# Interface Requirements of a Nanobody Designed Against a PIN Domain Protein

The target is a PIN domain-containing protein from Candidatus Thermoplasmatota. Its binding site is largely helical, with adjoining strands and loops, and combines hydrophobic side chains with acidic ones.

Target sequence: MELVIDANILFSALIKKGVTRELMLNDELNLFTPEYIIDEFFEHISEIENKIHSRKYPLVNVLEELLTESKLSIVPLDDIRPYIAEARKISPDLDDALYFAAALKLKCGIWSNDKKLKNQKYVDVYTTYDLIKML

Starting nanobody (VHH) sequence: QVQLVESGGGLVQAGGSLRLSCAASGYTSRQIFVGWFRQAPGKEREGVAAMNASLDSPLYADSVKGRFTISRDKGKNTVYLQMDSLKPEDTATYYCAAIGVYGYGITSFQWGQGTQVTVSS

A model of the two together, with the target as the first chain:
């Protein structure tokens, strides 16, 4: 099963051990995210640090772990660029248009806990709860 | 294929400075992530500095913040680590790392071979 994940899913799995991290390691899932995820990590450094303040692990190592040990594939911006105009028409939230563009390119669903993304019929959107029931 | 080659390591006295360079060779990909890591004998490799494709938000380990500066020369496809106020605890092999983007679904974390930095007291 191929899914595009949003930044909140990824950061949730990085911040703490739990169901999200366990699902990301599930062999039945093939996970993708747009290239912009790296920029979002750098833009949210302070928030991420505050949420993991009990850990003495440097954030540079967290980023390396994200990029090397997860089964996550990064989708280049150039590969999804032809789909951005279509994605903006169907995205309920313009900030999420890149995730929809990746999903249109890959012909797959999105893993997101933002239920507002279900308010369209062109791309399947699965919450963490949905995925637990299906797997 | 991209090959990363570090240079600029050496022996320096405590309080001194070194500038490490990382040149990418081979054809093609733009880098979306560059970083510097280090490993001292008997220790785990640790991240030192990183940046995204822009230089807007560099990230540093707490142990080097204020002393080290990561920078990039896009014209020469080269990444630098300026290391000031060096301490004996900075003694390690320093590795450059990058992720390049080329084609769909092909992203790889590329590592250099390392350059030795030795800081004497």
């Amino acid at each position: 099963m191929e899914l595009v994940i949003d930044a909140n899913i990824l950061f949730s799995a990085l911040i703490k051990k739990g169901v999200t991290r366990e699902l990301m390691l599930n062999d039945e899932l093939n996970l993708f995210t747009p290239e912009y995820i790296i920029d979002e990590f750098f833009e949210h450094i302070s928030e991420i640090e505050n949420k993991i303040h009990s850990r003495k692990y440097p954030l540079v190592n967290v980023l390396e772990e994200l990029l090397t040990e997860s089964k996550l594939s990064i989708v280049p911006l150039d590969d999804i660029r032809p789909y951005i105009a279509e994605a903006r028409k169907i995205s309920p939230d313009l900030d999420d248009a890149l995730y929809f563009a990746a999903a249109l390119k890959l012909k797959c669903g999105i893993w997101s806990n933002d239920k507002k993304l279900k308010n369209q019929k062109y791309v399947d959107v699965y919450t963490t709860y949905d995925l637990i029931k299906m797997l | 294929q991209v090959q990363l080659v570090e240079s600029g390591g050496g022996l320096v006295q405590a309080g001194g400075s070194l500038r490490l360079s990382c040149a990418a060779s081979g054809y093609t990909s733009r880098q979306i992530f560059v970083g510097w890591f280090r490993q001292a004998p008997g220790k785990e490799r640790e991240g030192v500095a990183a940046m995204n494709a822009s230089l807007d938000s560099p990230l540093y380990a707490d142990s080097v913040k204020g002393r080290f500066t990561i920078s990039r020369d896009k014209g020469k496809n080269t990444v630098y680590l300026q290391m000031d106020s060096l301490k004996p605890e900075d003694t390690a092999t320093y590795y450059c790392a990058a992720i390049g983007v080329y084609g769909y679904g092909i992203t790889s974390f590329q590592w250099g071979q390392g350059t030795q930095v030795t800081v004497s007291s």

Residues are numbered sequentially along each chain, not by an antibody scheme. Initially, the binder's complementarity-determining regions (CDRs) cover target I38, F42, V60, L63 and L67, while its framework meets target V60, N61 and E64. Each round makes one or more replacements in the template, the best design so far. All structures and changes in binding are computational predictions, unconfirmed by measurement.

## Round 1: I99→W

Benchmarked against the starting template, the I99→W variant ranks higher for predicted binding. Isoleucine at this CDR3 position contacts target L67, whereas tryptophan also reaches I38 and I74. The larger ring plausibly bridges a hydrophobic patch that isoleucine cannot span. Elsewhere, binder T107 gains a hydrogen bond to the backbone of target L72, and binder I32 loses contact with target E35. The variant becomes the template.

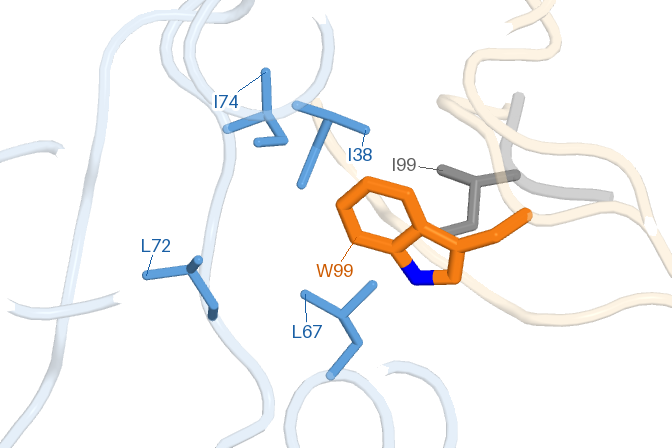
I99→W beside target I38, L67, L72 and I74, with the old side chain gray, the new one orange and target residues blue. Dashes in these pictures mark polar contacts in a single prediction; the text follows the consensus of the predictions, so the two can differ.

## Round 2: N52→R

The N52→R variant is predicted to engage the target far less strongly than the template does. In CDR2, N52 hydrogen-bonds to target D39 and rests against F42. The variant cannot be placed reliably, so its contacts are unknown. Although arginine complements an acidic surface in charge, it may be too long for this space. N52 stays.

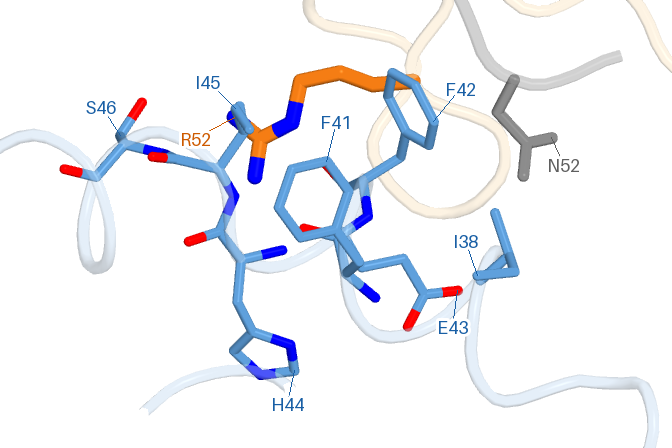
N52→R, laid onto the template's pose, with target I38, F41, F42, E43 and I45.

## Round 3: T107→A

Set against the template, the T107→A variant is modelled as a roughly equivalent binder. This CDR3 threonine hydrogen-bonds to the backbone of target L72 and contacts I74. Alanine bonds to L72 through its own backbone, while binder I32 picks up contact with target I74. The threonine side chain thus appears dispensable, but the replacement is not adopted.

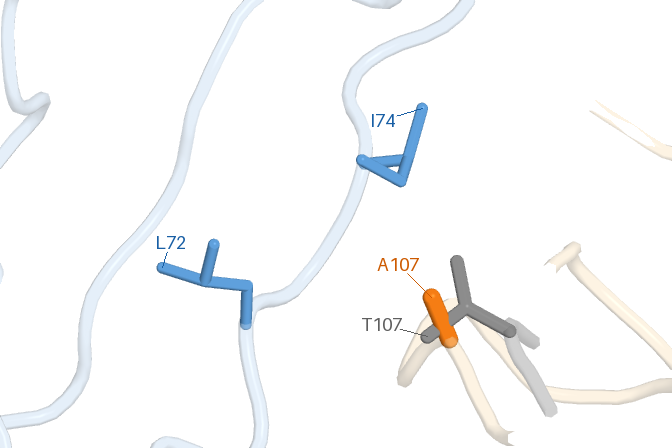
T107→A beside target L72 and I74.

## Round 4: R30→N, I32→V and L55→I

Together, R30→N, I32→V and L55→I are expected to leave binding about as tight as the template's. In CDR1, N30 forfeits the salt bridge to target E35, while V32 preserves contact with target I38. In CDR2, I55 loses leucine's contact with target E43. A salt bridge gained between binder R45 and target E64 may offset these losses. The template is unchanged.

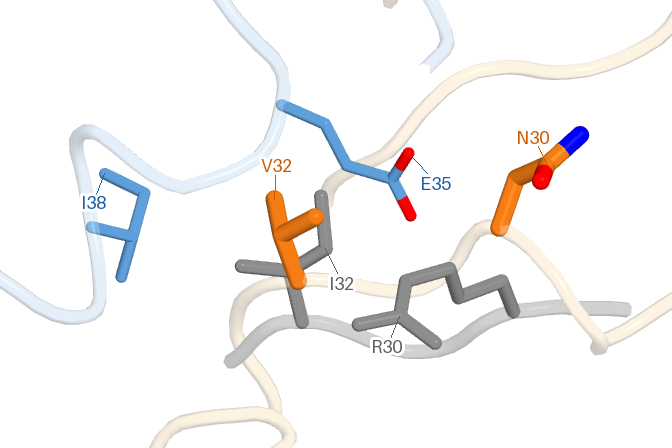
I32→V and R30→N beside target E35 and I38.

## Round 5: F33→H

The binder bearing F33→H is predicted to engage the target far less tightly than the template does. In CDR1, F33 lies against target F42 and L63; with histidine, no dependable binding geometry emerges. A more polar ring probably suits these hydrophobic neighbours poorly. The replacement is discarded.

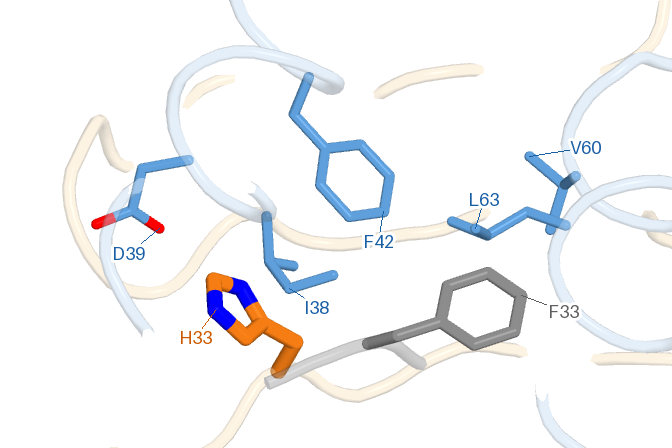
F33→H among target I38, D39, F42, V60 and L63.

## Round 6: S57→L and T107→W

Applied to the template, S57→L with T107→W strongly disfavors predicted binding. Binder S57 in CDR2 sits against target F42, and binder T107 against target L72 and I74. The variant's placement is uncertain. Both replacements add bulk where the chains already meet, so crowding is plausible, but neither can be blamed individually. Neither is kept.

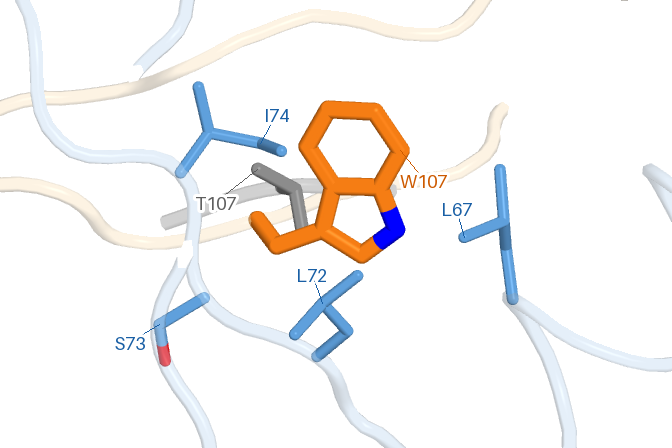
T107→W beside target L67, L72, S73 and I74.

## Round 7: L59→I and W99→N

Benchmarked against the template, the variant with L59→I and W99→N ranks lower for predicted binding. Binder L59 in CDR2 contacts target F41, I45, E49, L59 and V60; isoleucine retains I45 and V60 and adds F42. Binder N99 merely grazes target L67, relinquishing I38 and I74.

Binder Y104 gains contacts with target F32, I74 and V75, but binder S54 loses a hydrogen bond to target D39, and binder T107 releases target L72 and I74. Reduced hydrophobic coverage at either replaced position could explain the decline. The template stands.

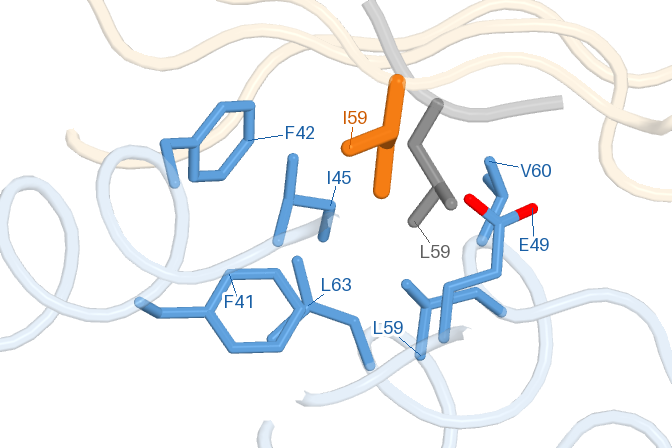
Binder L59→I among target F41, F42, I45, E49, L59, V60 and L63.

## Round 8: S57→G and L59→Q

The variant with S57→G and L59→Q is computed to engage the target much less strongly than the template does. Its orientation on the target is unresolved. Glycine removes the side chain beside target F42 and may loosen CDR2, while glutamine brings a polar amide where leucine meets target F41, I45 and V60. Either could be costly, and both are dropped.

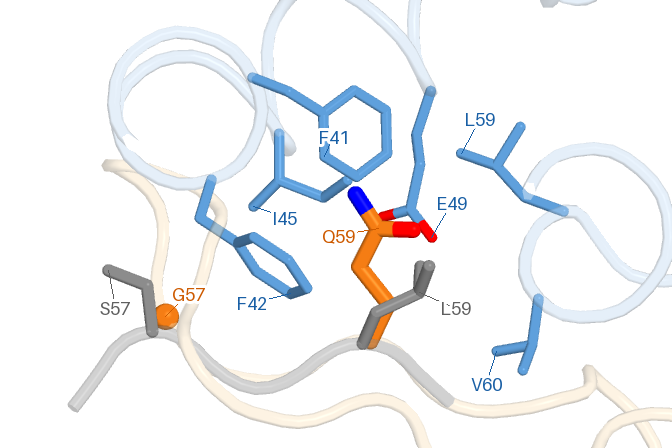
L59→Q and S57→G, laid onto the template's pose, with target F41, F42, I45, E49, L59 and V60.

## Round 9: I32→L, F33→I and L55→Y

Set against the template, the variant with I32→L, F33→I and L55→Y is predicted to be a far stronger binder. Binder L32 keeps target I38 and adds E35 and I74. Binder I33 keeps target F42 and exchanges L63 for I38. Binder Y55 brushes target D39 in place of the earlier contact with E43. A closer fit of CDR1 around target I38 is a reasonable inference, although no replacement is isolated. All three enter the template.

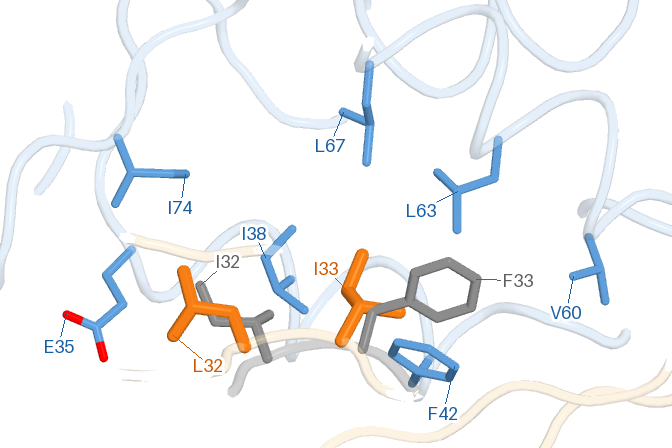
F33→I and I32→L among target E35, I38, F42, V60, L63, L67 and I74.

## Round 10: L32→T, A50→G and S57→A

Together, L32→T, A50→G and S57→A are expected to leave binding far weaker than the template's. The variant yields no trustworthy arrangement of the complex. In the template, L32 meets target E35, I38 and I74, A50 in CDR2 meets target V60, and S57 skims target F42 and I45. Every replacement shrinks a side chain, so the interface may be left underfilled. None is retained.

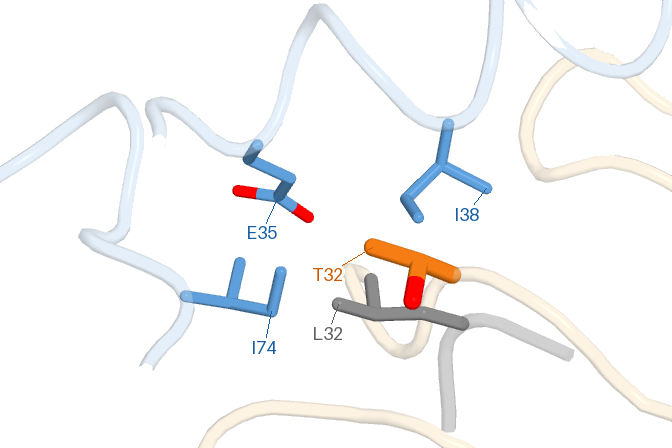
L32→T beside target E35, I38 and I74.

## Round 11: R30→H and F109→K

The binder bearing R30→H and F109→K is modelled as engaging the target far less tightly than the template does. H30 substitutes a hydrogen bond for the salt bridge to target E35. In CDR3, F109 lies against target E64 and L67, whereas lysine contacts T68 and forms no salt bridge with E64.

Binder W99 gains target E64, but both it and binder L32 lose target I38, and binder L59 loses target F41. The pair appears to disturb hydrophobic packing beyond its own positions and is set aside.

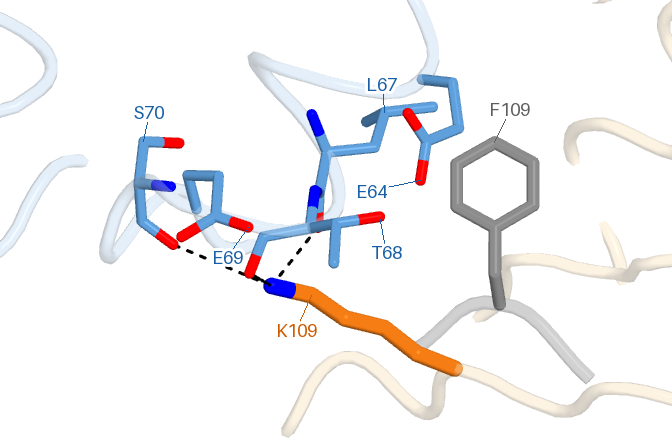
F109→K beside target E64, L67, T68, E69 and S70.

## Round 12: L32→R

Applied to the template, L32→R disfavors predicted binding. Arginine forms a salt bridge with target E35 but abandons I38 and I74. Binder R30 also loses its packing against E35, while binder Y104 gains contact with target D79. The new charge pair apparently fails to repay the lost hydrophobic contact, and L32 stays.

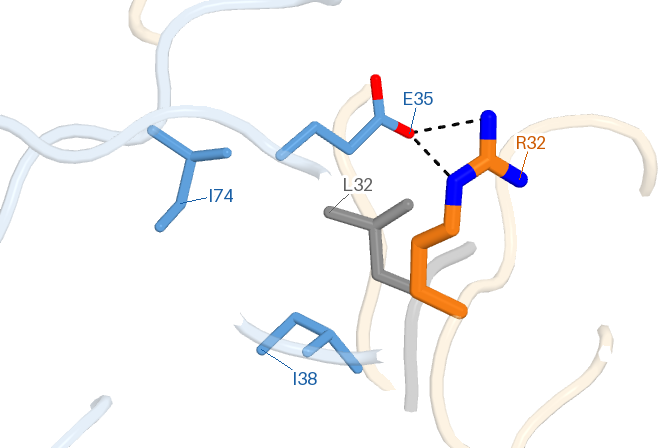
L32→R beside target E35, I38 and I74.

## Round 13: P58→T and T107→A

Benchmarked against the template, the variant with P58→T and T107→A ranks higher for predicted binding. In CDR2, P58 lightly contacts target I45, and threonine also grazes F42. Binder A107 keeps a backbone hydrogen bond with target L72 but sheds contact with S73 and I74, while binder I106 gains target K71.

T107→A alone is about neutral in round 3, which hints at a benefit from replacing proline. The template has since changed, however, and the contacts do not settle the cause. Both replacements are carried forward.

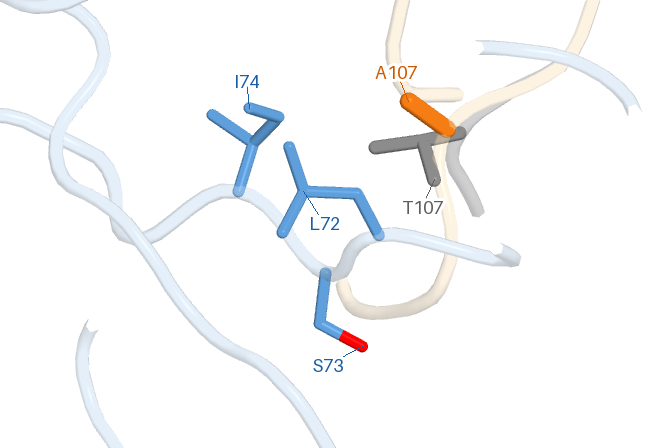
T107→A beside target L72, S73 and I74.

## Round 14: M51→I, Y104→K and F109→R

The variant with M51→I, Y104→K and F109→R is predicted to engage the target far less strongly than the template does. Position 51 in CDR2 remains marginally in contact with target F42. In CDR3, K104 loses tyrosine's faint contacts with target F32, D79 and L106, and R109 hydrogen-bonds to target T68 instead of covering E64 and L67.

The binder shifts, separating its R45, L59 and W99 from target N61, F41 and I38, respectively. The resemblance to round 11 implicates the loss of F109, although neither round isolates it. The template is retained.

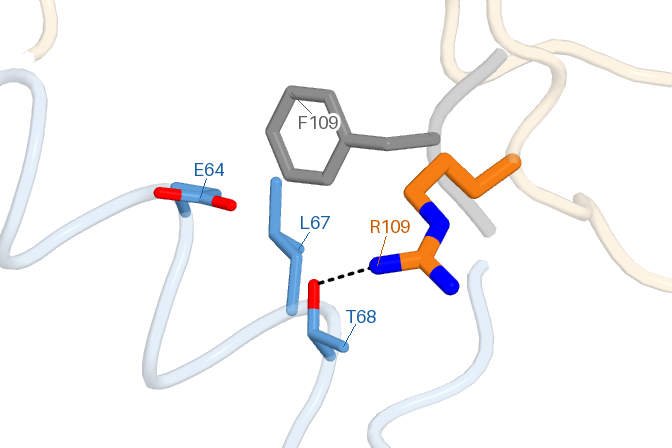
F109→R beside target E64, L67 and T68.

## Round 15: T58→V

Set against the template, the T58→V variant is computed to be an approximately equivalent binder. Both side chains only skim target F42 and I45, suggesting that the threonine hydroxyl contributes little. T58 remains.

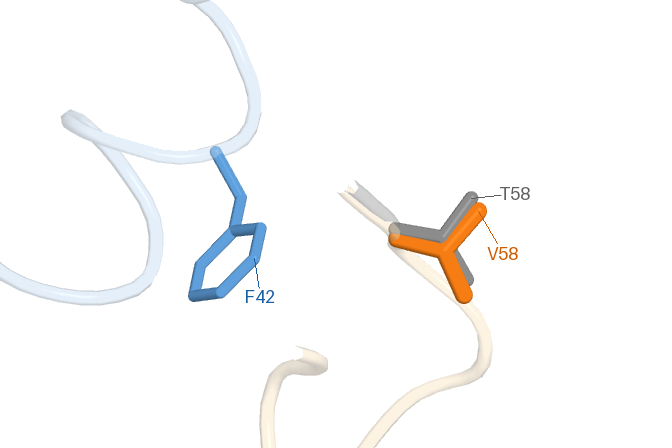
T58→V beside target F42.

## The Resulting Design and Its Interface

The best design is that of round 13, carrying I32→L, F33→I, L55→Y, P58→T, I99→W and T107→A. It ranks far above the start for predicted binding, and its interface is modelled with confidence.

Final sequence: QVQLVESGGGLVQAGGSLRLSCAASGYTSRQLIVGWFRQAPGKEREGVAAMNASYDSTLYADSVKGRFTISRDKGKNTVYLQMDSLKPEDTATYYCAAWGVYGYGIASFQWGQGTQVTVSS

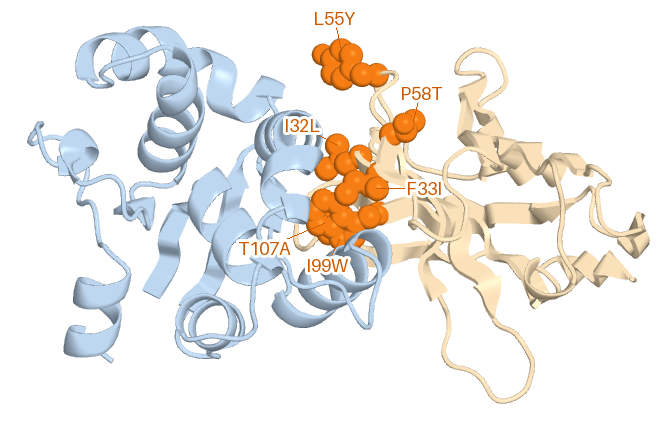
The final complex, with the target pale blue, the binder pale orange and side chains that differ from the start as orange spheres.

The predictions favor well-fitted hydrophobic coverage of this site. The clearest case is tryptophan at binder position 99, spanning target I38, L67 and I74. Aliphatic residues at binder positions 32 and 33 suit the surface around target I38, F42 and I74. Combined replacements also support keeping leucine at binder position 59 and phenylalanine at 109.

Around this core, the favored binder keeps a compact N52 hydrogen-bonded to target D39, serine at 57, and a small residue at 107 whose backbone pairs with target L72. Its R30 forms a salt bridge with target E35, though this appears less essential, and its framework holds target V60, N61 and E64.

The predictions argue against polar or charged replacements at the hydrophobic positions and, more tentatively, against bulk at binder positions 57 and 107. Despite the site's acidic residues, every variant that introduces arginine or lysine is predicted to bind less well, so packing should not be traded for positive charge.